Q: The target is a PilZ domain-containing protein from Sphingomonas: MDGTPPYDGGADGRDERRVSLSFEVKLRLSGDKPVSTRLRDLSTTGFRTEFVSHLHVGDRVWLSLPGLAPLAAGVTWSDGVVTGCRFETPLHVAVFERIAASGG

The starting design is a 75-residue minibinder: SEFKEKLKEQVENQDDEENEEKLARLAEYFLEYVEEEEDKEKLIQIFQLAVYLYFGEGIKNLEEAIEEAYKIINQ

In silico complex, binder last:
């Protein structure tokens, strides 16, 4: 596939609210058991975690947050320190604000 | 439908067996309560909020959680 990946506005954070968080979450590749990682930040369109070595750009993953059904996302980038993901369906602001209020 | 399949994926990818059954029941009720809606993204967002109201904020009635989520997002 020679298409340019769309920009991940959530990973870039340019035009939307981004909350820095630091708590443990579960992240899993479809068909695998979840692994624990640490959420670094969140926006309505995406999130970043500490690096997860078996995930590669283009992978579909499921993020488990307390109190939510698993959230589908795609891995959009990694620099070996942080893994960046874009939600398949952006969070509504009402959901985002509740997560942000609870994640401190 | 595409929306129904996305909901099914969310339920099937729950990794807590106890909550999987509750999540499946919530999804079933949600499909009964939503009006025909062209914006599937919005329906997914309503479901996500309903789940959080039920599991995260402790609204004990599944229908009440769905009704409140619908109200919050459609106001």
């Amino acid at each position: 596939m020679d298409g340019t990946p769309p920009y991940d506005g959530g990973a870039d954070g340019r035009d939307e609210r981004r909350v820095s968080l630091s708590f443990e979450v579960k992240l899993r590749l479809s068909g695998d058991k979840p692994v624990s990682t640490r959420l670094r930040d969140l926006s309505t369109t995406g999130f970043r975690t500490e690096f997860v070595s078996h995930l590669h750009v283009g992978d579909r993953v499921w993020l488990s947050l307390p109190g939510l059904a698993p959230l589908a996302a795609g891995v959009t980038w990694s620099d070996g320190v942080v893994t960046g993901c874009r939600f398949e369906t952006p969070l509504h602001v009402a959901v985002f604000e509740r997560i942000a209020a609870s994640g401190g | 439908s595409e929306f129904k399949e996305k909901l099914k994926e969310q339920v099937e990818n729950q990794d807590d067996e106890e909550n999987e059954e509750k999540l499946a029941r919530l999804a079933e009720y949600f499909l009964e309560y939503v009006e025909e809606e062209e914006d599937k993204e919005k329906l997914i967002q309503i479901f996500q909020l309903a789940v959080y109201l039920y599991f995260g904020e402790g609204i004990k009635n599944l229908e009440e959680a769905i009704e409140e989520a619908y109200k919050i997002i459609n106001q």

Where do they meet?

A: The binder's helix 1 lies against target Arg28, Arg60 and Trp62. Helix 3 runs across the target's Gly67–Leu71 stretch, its Thr89–His92 loop and the helix bearing Val95 and Arg98. All structures and changes in binding here are computed, not measured. Substituted residues always belong to the binder and the residues they touch to the target. The starting design is the current lead.

Q: Gln10 in helix 1 grazes Trp62, Ala69 and Pro70, and Ile73 in helix 4 rests on His92. Would Gln10→Ser + Ile73→Val make binding worse or better?

A: Neither, by prediction. Ser10 meets Trp62 and hydrogen-bonds to the Pro70 backbone, while Val73 still reaches His92. Losses elsewhere, including binder Asn13's hydrogen bond to Arg28, may offset the gain.

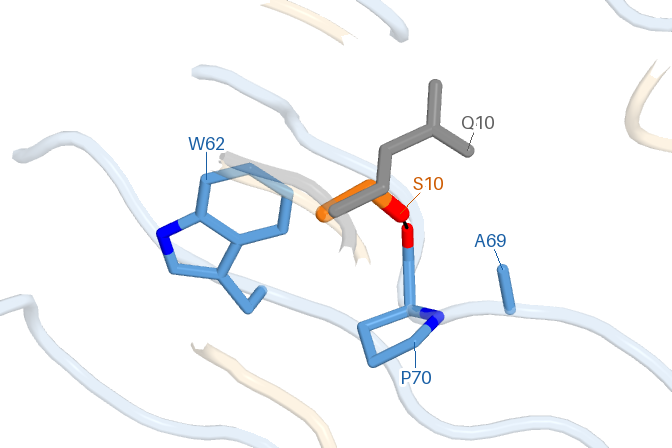
Gln10→Ser near Trp62, Ala69 and Pro70, with the old side chain gray, the new one orange and target residues blue. Here and below, any dashes link polar atoms that lie close in one sampled model; the text follows the consensus of the predictions, so the two can differ.

Q: Glu12 in helix 1 has no lasting contact, and Glu41 in helix 3 lies against Pro90. Does Glu12→Ile + Glu41→Asp lose affinity?

A: No, predicted affinity is preserved. Ile12 also stays clear of the target, and the shorter Asp41 trades Pro90 for a hydrogen bond to Thr89, apparently an even exchange.

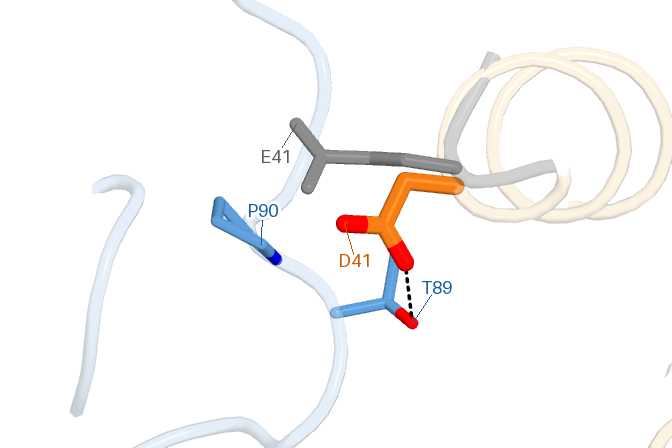
Glu41→Asp beside Thr89 and Pro90.

Q: Would Glu12→Gly + Gln48→Met be preferred over the current lead? Glu12 is free, while Gln48 in helix 3 touches Leu71.

A: No, the lead is predicted to bind far better. The mutant has no reliable placement on the target. Glycine may loosen helix 1, and methionine lacks glutamine's hydrogen-bonding amide; either could matter.

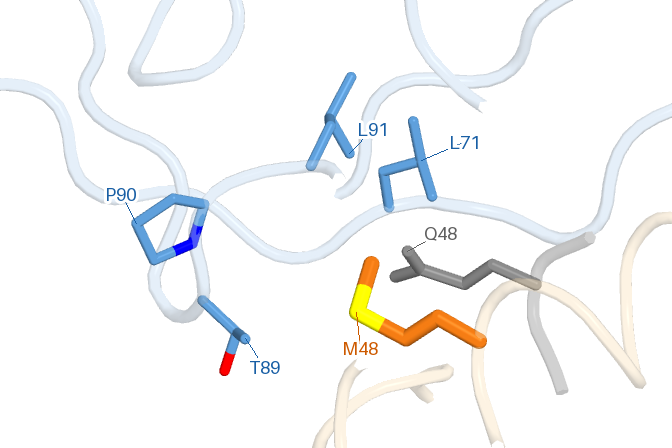
Gln48→Met with Leu71, Thr89, Pro90 and Leu91.

Q: Glu9 in helix 1 touches Trp62 and forms a salt bridge with Arg60; Glu57 in helix 3 forms one with Arg98. Is Glu9→Tyr + Glu57→Asp worse or better?

A: Worse, as modelled. Tyr9 keeps Trp62 and hydrogen-bonds to Ser30, and Asp57 keeps its salt bridge. The likeliest cost is that uncharged tyrosine leaves Arg60 unpaired.

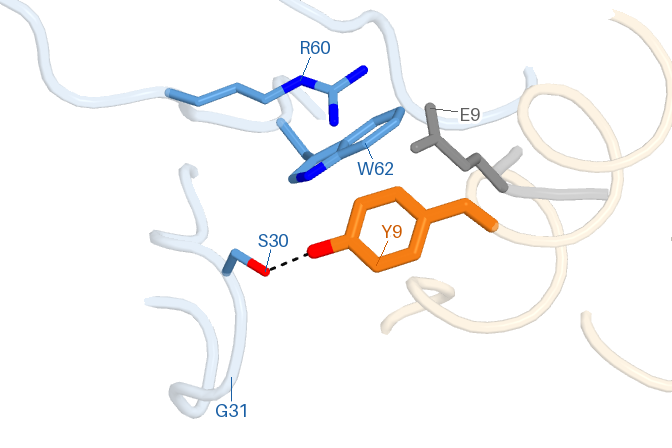
Glu9→Tyr among Ser30, Arg60 and Trp62.

Q: In helix 3, Glu41 touches Pro90, and Val51 covers Leu68 and Ala69. Does Glu41→Trp + Val51→Tyr lose affinity?

A: Yes, predicted affinity falls. Trp41 adds Thr89 and Tyr51 adds Gly67, but binder Asn13, Leu23 and Phe55 lose contacts along Gly67–Pro70. The bulky rings may displace their neighbors.

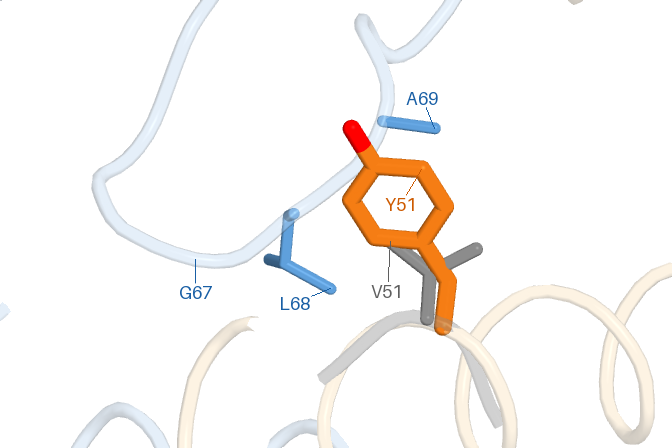
Val51→Tyr against Gly67, Leu68 and Ala69.

Q: Asp15, in a loop, brushes Lys26, Pro34 and Ser64; Ile72 in helix 4 brushes Ala94 and Arg98. Would Asp15→Tyr + Ile72→Glu be preferred?

A: No, neither design is predicted to bind better. Tyr15 settles on Pro34, and Glu72 touches Ala94 and pairs with Arg98. The contacts don't explain why this brings no gain.

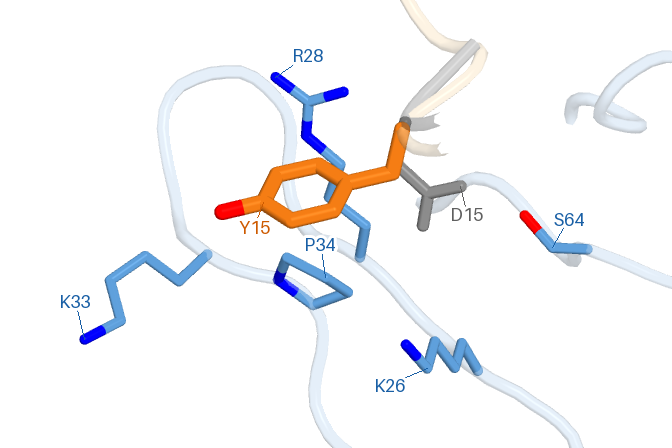
Asp15→Tyr near Lys26, Pro34 and Ser64.

Q: Asn13 in helix 1 hydrogen-bonds to Arg28 and Trp62 and touches Pro70. Tyr52 in helix 3 lies on Gly67, Leu68 and Arg98, with a backbone hydrogen bond to Gly67. Is Asn13→His + Tyr52→Phe worse or better?

A: Neither, in the predictions. His13 hydrogen-bonds to Ser30 and Trp62, and through its backbone to Arg28. Phe52 keeps Leu68, Arg98 and the backbone bond, so the tyrosine hydroxyl seems dispensable.

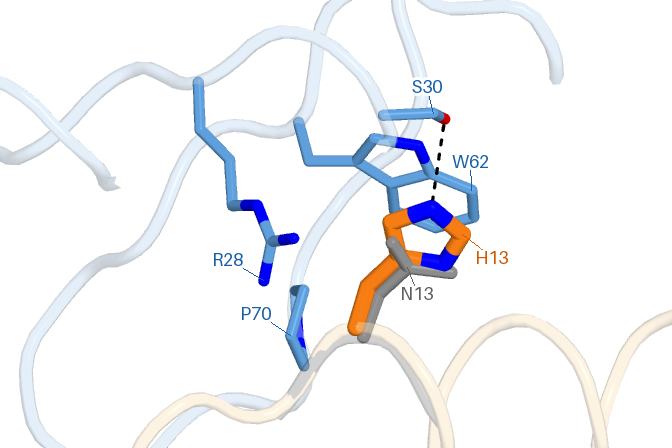
Asn13→His with Arg28, Ser30, Trp62 and Pro70.

Q: Does Glu41→Lys + Tyr52→Lys, replacing the residue on Pro90 and the ring on Leu68 and Arg98, lose affinity?

A: Yes, the predicted loss is large, and no dependable bound structure emerges. Lys52 would remove the ring and bring positive charge near Arg98, though the charge reversal at 41 may contribute.

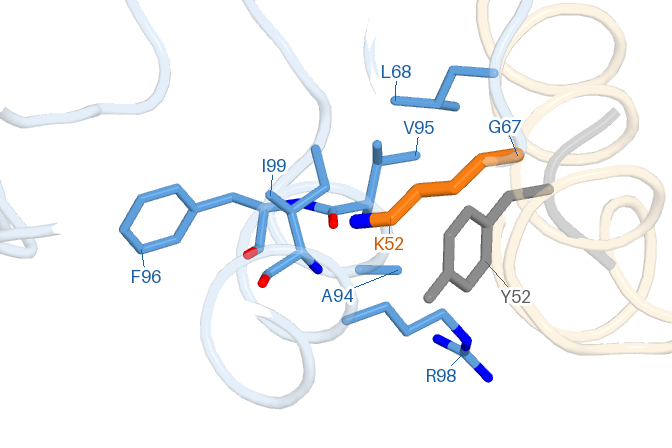
Tyr52→Lys laid onto the earlier design's pose, near Gly67, Leu68 and Arg98.

Q: Gln10 only skims Trp62, Ala69 and Pro70, and Lys40 in helix 3 has no stable contact. Would Gln10→Ser + Lys40→Glu be preferred?

A: Yes, it is predicted to bind better and becomes the current lead. Ser10 again meets Trp62 and bonds to the Pro70 backbone, and binder Asp15 gains a hydrogen bond to Ser64. Glu40 makes no steady contact, but its charge may suit this arginine-rich site. Ser10 brought no gain alongside Val73, so the credit is uncertain.

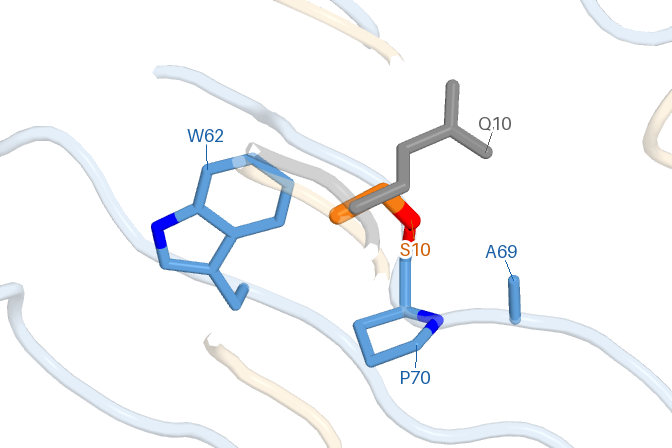
Gln10→Ser beside Trp62, Ala69 and Pro70.

Q: Glu9 pairs with Arg60, and Gln48 now touches Leu68, Ala69 and Leu71 and hydrogen-bonds to the Ala69 backbone. Is Glu9→Asp + Gln48→Ala worse or better?

A: Far worse, by prediction, with no trustworthy binding position. Alanine cannot make that side-chain bond or fill the space, and aspartate may fall short of Arg60.

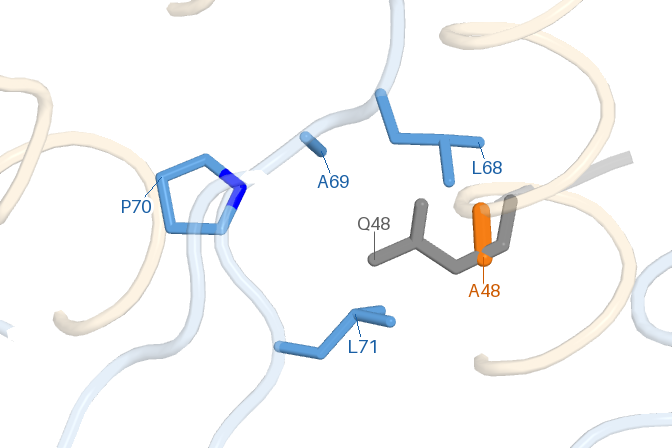
Gln48→Ala with Leu68, Ala69, Pro70 and Leu71.

Q: Gln14, in a loop, touches Pro70, and Glu57 pairs with Arg98. Does Gln14→Ile + Glu57→Arg lose affinity?

A: Yes, computed affinity drops sharply. Ile14 keeps Pro70, but Arg57 loses touch with the target, and binder Gln48 releases Ala69. Turning attraction to Arg98 into repulsion is the probable cause.

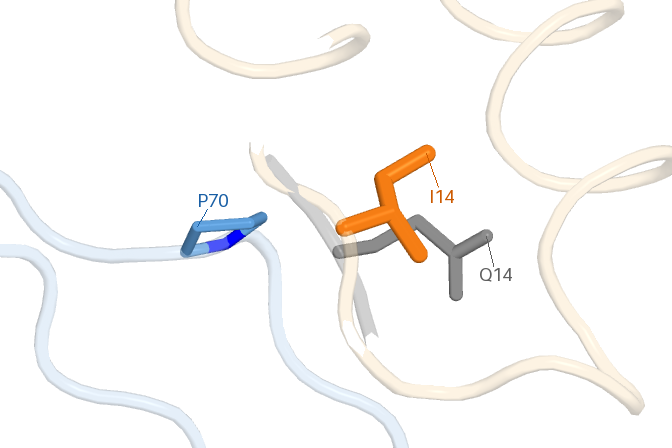
Gln14→Ile next to Pro70.

Q: Asn13 now rests on Arg28 and Trp62, and Gln48 spans Leu68, Ala69 and Leu71. Would Asn13→Val + Gln48→Ser be preferred?

A: No, the lead's predicted binding is far better, and the mutant cannot be placed with confidence. Serine is polar but probably too short to replace glutamine, and branched valine is less comfortable in a helix.

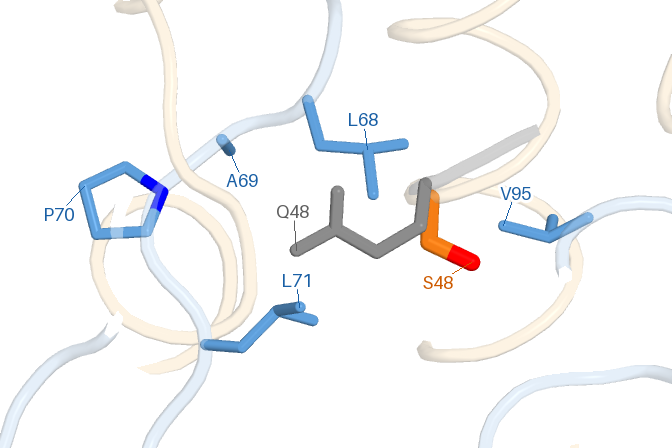
Gln48→Ser laid onto the earlier design's pose, near Leu68, Ala69, Leu71 and Val95.

Q: Leu49 in helix 3 sits on Val95 and Arg98, and Ile73 on His92. Is Leu49→Ala + Ile73→Ala worse or better?

A: Worse, as computed. Ala49 hardly reaches Val95, and Ala73 has only a backbone hydrogen bond to His92. Both remove nonpolar surface, probably leaving this patch poorly covered.

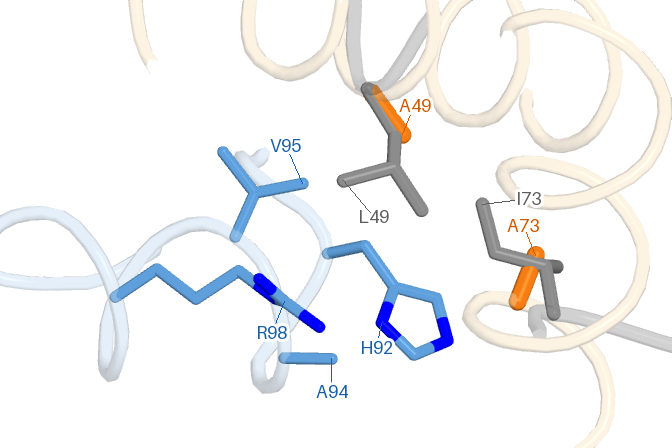
Leu49→Ala + Ile73→Ala facing His92, Ala94, Val95 and Arg98.

Q: Ser10 touches Trp62 and bonds to the Pro70 backbone; Gly56 in helix 3 grazes Gly67. Does Ser10→Thr + Gly56→Lys lose affinity?

A: No, it gains predicted affinity and becomes the current lead. Thr10 rests on Pro70 without the hydrogen bond, Lys56 lies against Gly67, and binder Asn13 regains hydrogen bonds to Arg28 and Trp62. Replacing glycine may also steady helix 3, but neither substitution is tested alone.

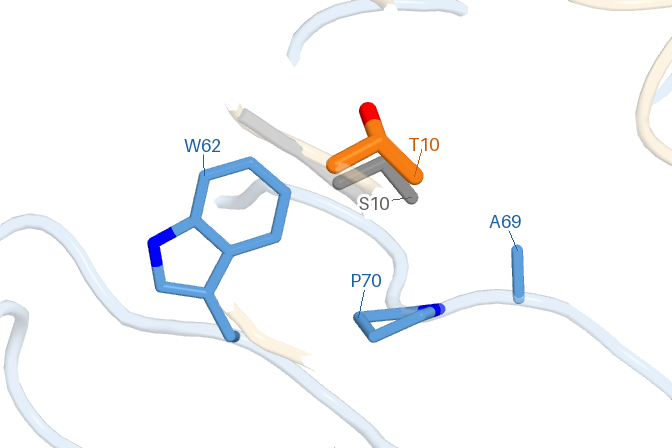
Ser10→Thr near Trp62, Ala69 and Pro70.

Q: Gln48 now bonds to the backbones of both Ala69 and Pro70, and Lys56 touches Gly67. Would Gln48→Ile + Lys56→Asp be preferred?

A: No, the lead is expected to bind better. Ile48 touches Leu71 and Val95 but loses those bonds, Asp56 loses contact, and binder Tyr52 loses its bond to Gly67. Nonpolar packing seems a poor replacement for holding this loop's backbone.

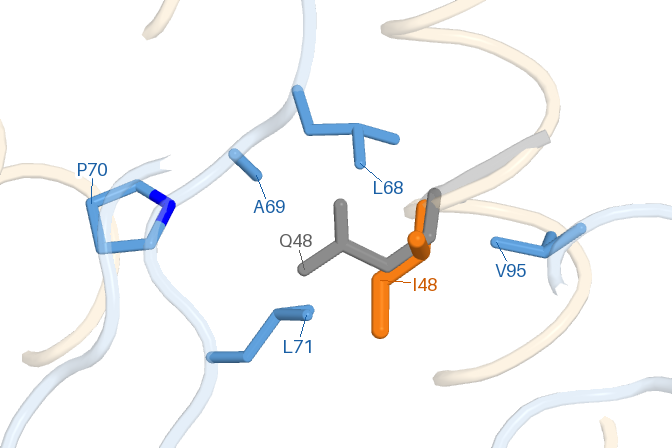
Gln48→Ile among Leu68, Ala69, Pro70, Leu71 and Val95.

Q: Is Glu9→Pro + Gln48→Phe, replacing the partners of Arg60 and of the Ala69–Pro70 backbone, worse or better?

A: Far worse, the predictions say. Pro9 keeps Trp62 and Phe48 keeps Ala69 and Leu71, but the salt bridge and hydrogen bonds vanish, as does binder Tyr52's hold on Gly67. Proline may also distort helix 1.

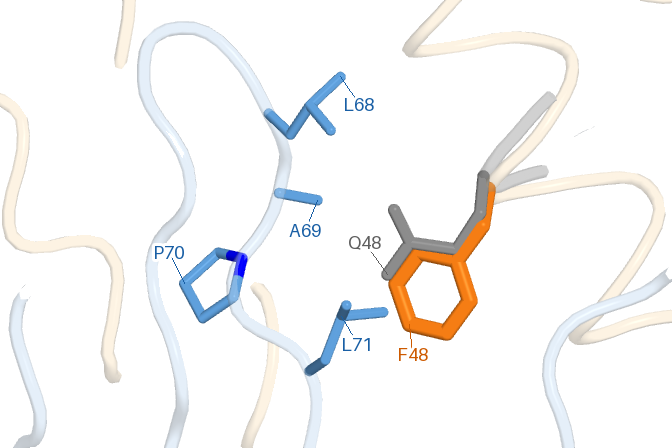
Gln48→Phe against Leu68, Ala69, Pro70 and Leu71.

Q: Glu9 contacts Arg60 and Trp62, and Tyr52 contacts Gly67, Leu68 and Arg98. Does Glu9→Trp + Tyr52→Leu lose affinity?

A: Yes, modelled affinity is lost. Trp9 touches both partners but cannot form a salt bridge. Leu52 keeps Leu68 and Arg98 yet loses the backbone bond to Gly67 that phenylalanine retained, so a ring may help seat the helix.

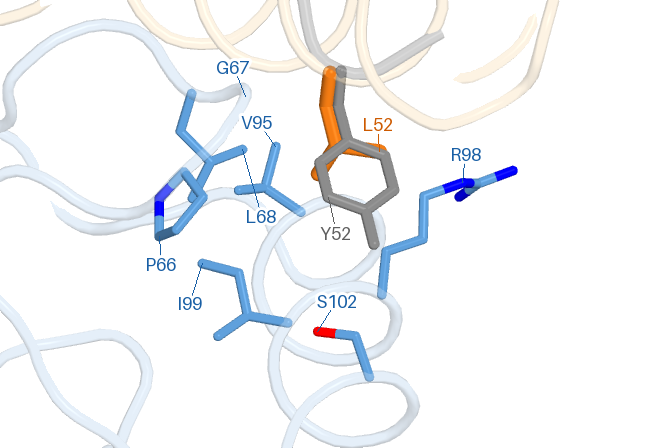
Tyr52→Leu near Gly67, Leu68 and Arg98.

Q: Glu41 now touches Thr89 and Pro90, and Leu49 covers Val95 and Arg98. Would Glu41→Ile + Leu49→His be preferred?

A: No, predicted binding strongly favors the lead. Ile41 only brushes Thr89. His49 touches Ala94 and Val95 and hydrogen-bonds to Arg98, but a polar ring may suit this largely nonpolar spot poorly. The contacts alone don't explain so large a drop.

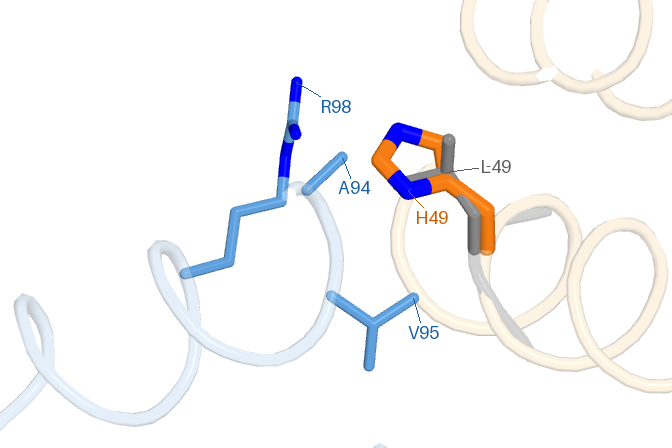
Leu49→His with Ala94, Val95 and Arg98.

Q: Asn13 hydrogen-bonds to Arg28 and Trp62, and Ile73 touches His92. Is Asn13→Met + Ile73→Val worse or better?

A: Neither, by prediction. Met13 spreads over Arg28, Ser30, Trp62 and Pro70, with a backbone bond to Arg28, and Val73 keeps His92. Broader packing apparently compensates for the side-chain hydrogen bonds.

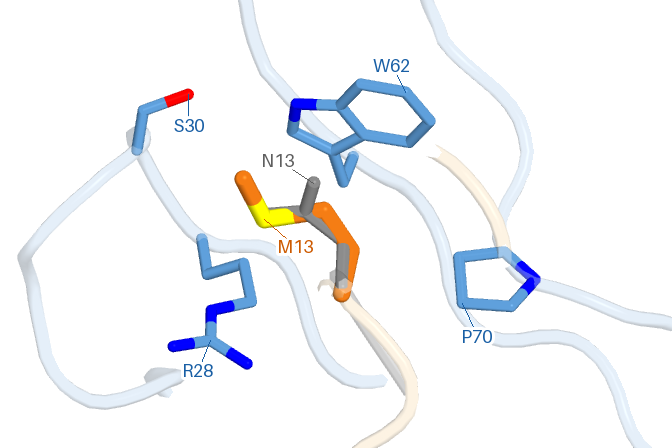
Asn13→Met among Arg28, Ser30, Trp62 and Pro70.

Q: Which design comes out best?

A: The one carrying Gln10→Thr + Lys40→Glu + Gly56→Lys, which has a confidently modelled interface and better predicted binding than the start: SEFKEKLKETVENQDDEENEEKLARLAEYFLEYVEEEEDEEKLIQIFQLAVYLYFKEGIKNLEEAIEEAYKIINQ

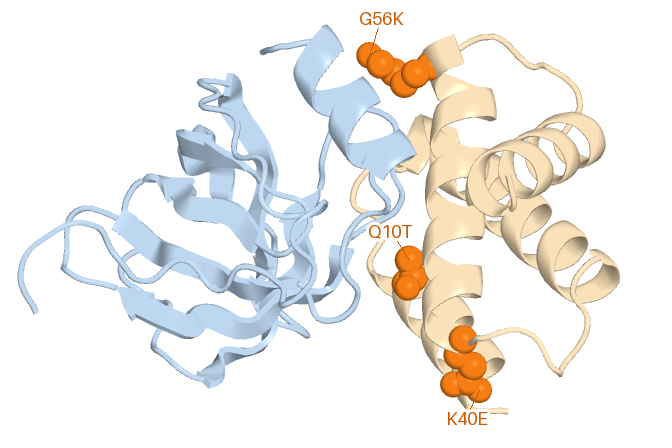
The final complex, with the target pale blue, the binder pale orange and side chains that differ from the start as orange spheres.

Q: What does this target want from a binder?

A: Substitutions came in pairs, so each preference is an inference. The predictions favor a helix 3 that holds the target's Gly67–Leu71 stretch. Binder Gln48 supplies an amide long enough to reach that backbone, and every mutant replacing it fares worse. Position 52 suits an aromatic ring, and positions 49 and 73 suit aliphatic side chains against target Val95 and His92.

They also favor acidic binder residues facing the target's arginines: glutamate at 9 for Arg60, and an acid at 57 for Arg98. Position 41, beside target Thr89 and Pro90, does best with glutamate or aspartate. Small hydroxyl-bearing residues at 10, glutamate at 40 and lysine at 56 accompany the predicted gains, while position 13 accepts asparagine, histidine or methionine against target Trp62.

The predictions argue against positive charge at 52 or 57, shrinking 48 or 49, bulky rings at 41 and 51 together, and glycine or proline in helix 1. Extra contacts are not enough when the salt bridges or the hydrogen bonds to the target's backbone are lost.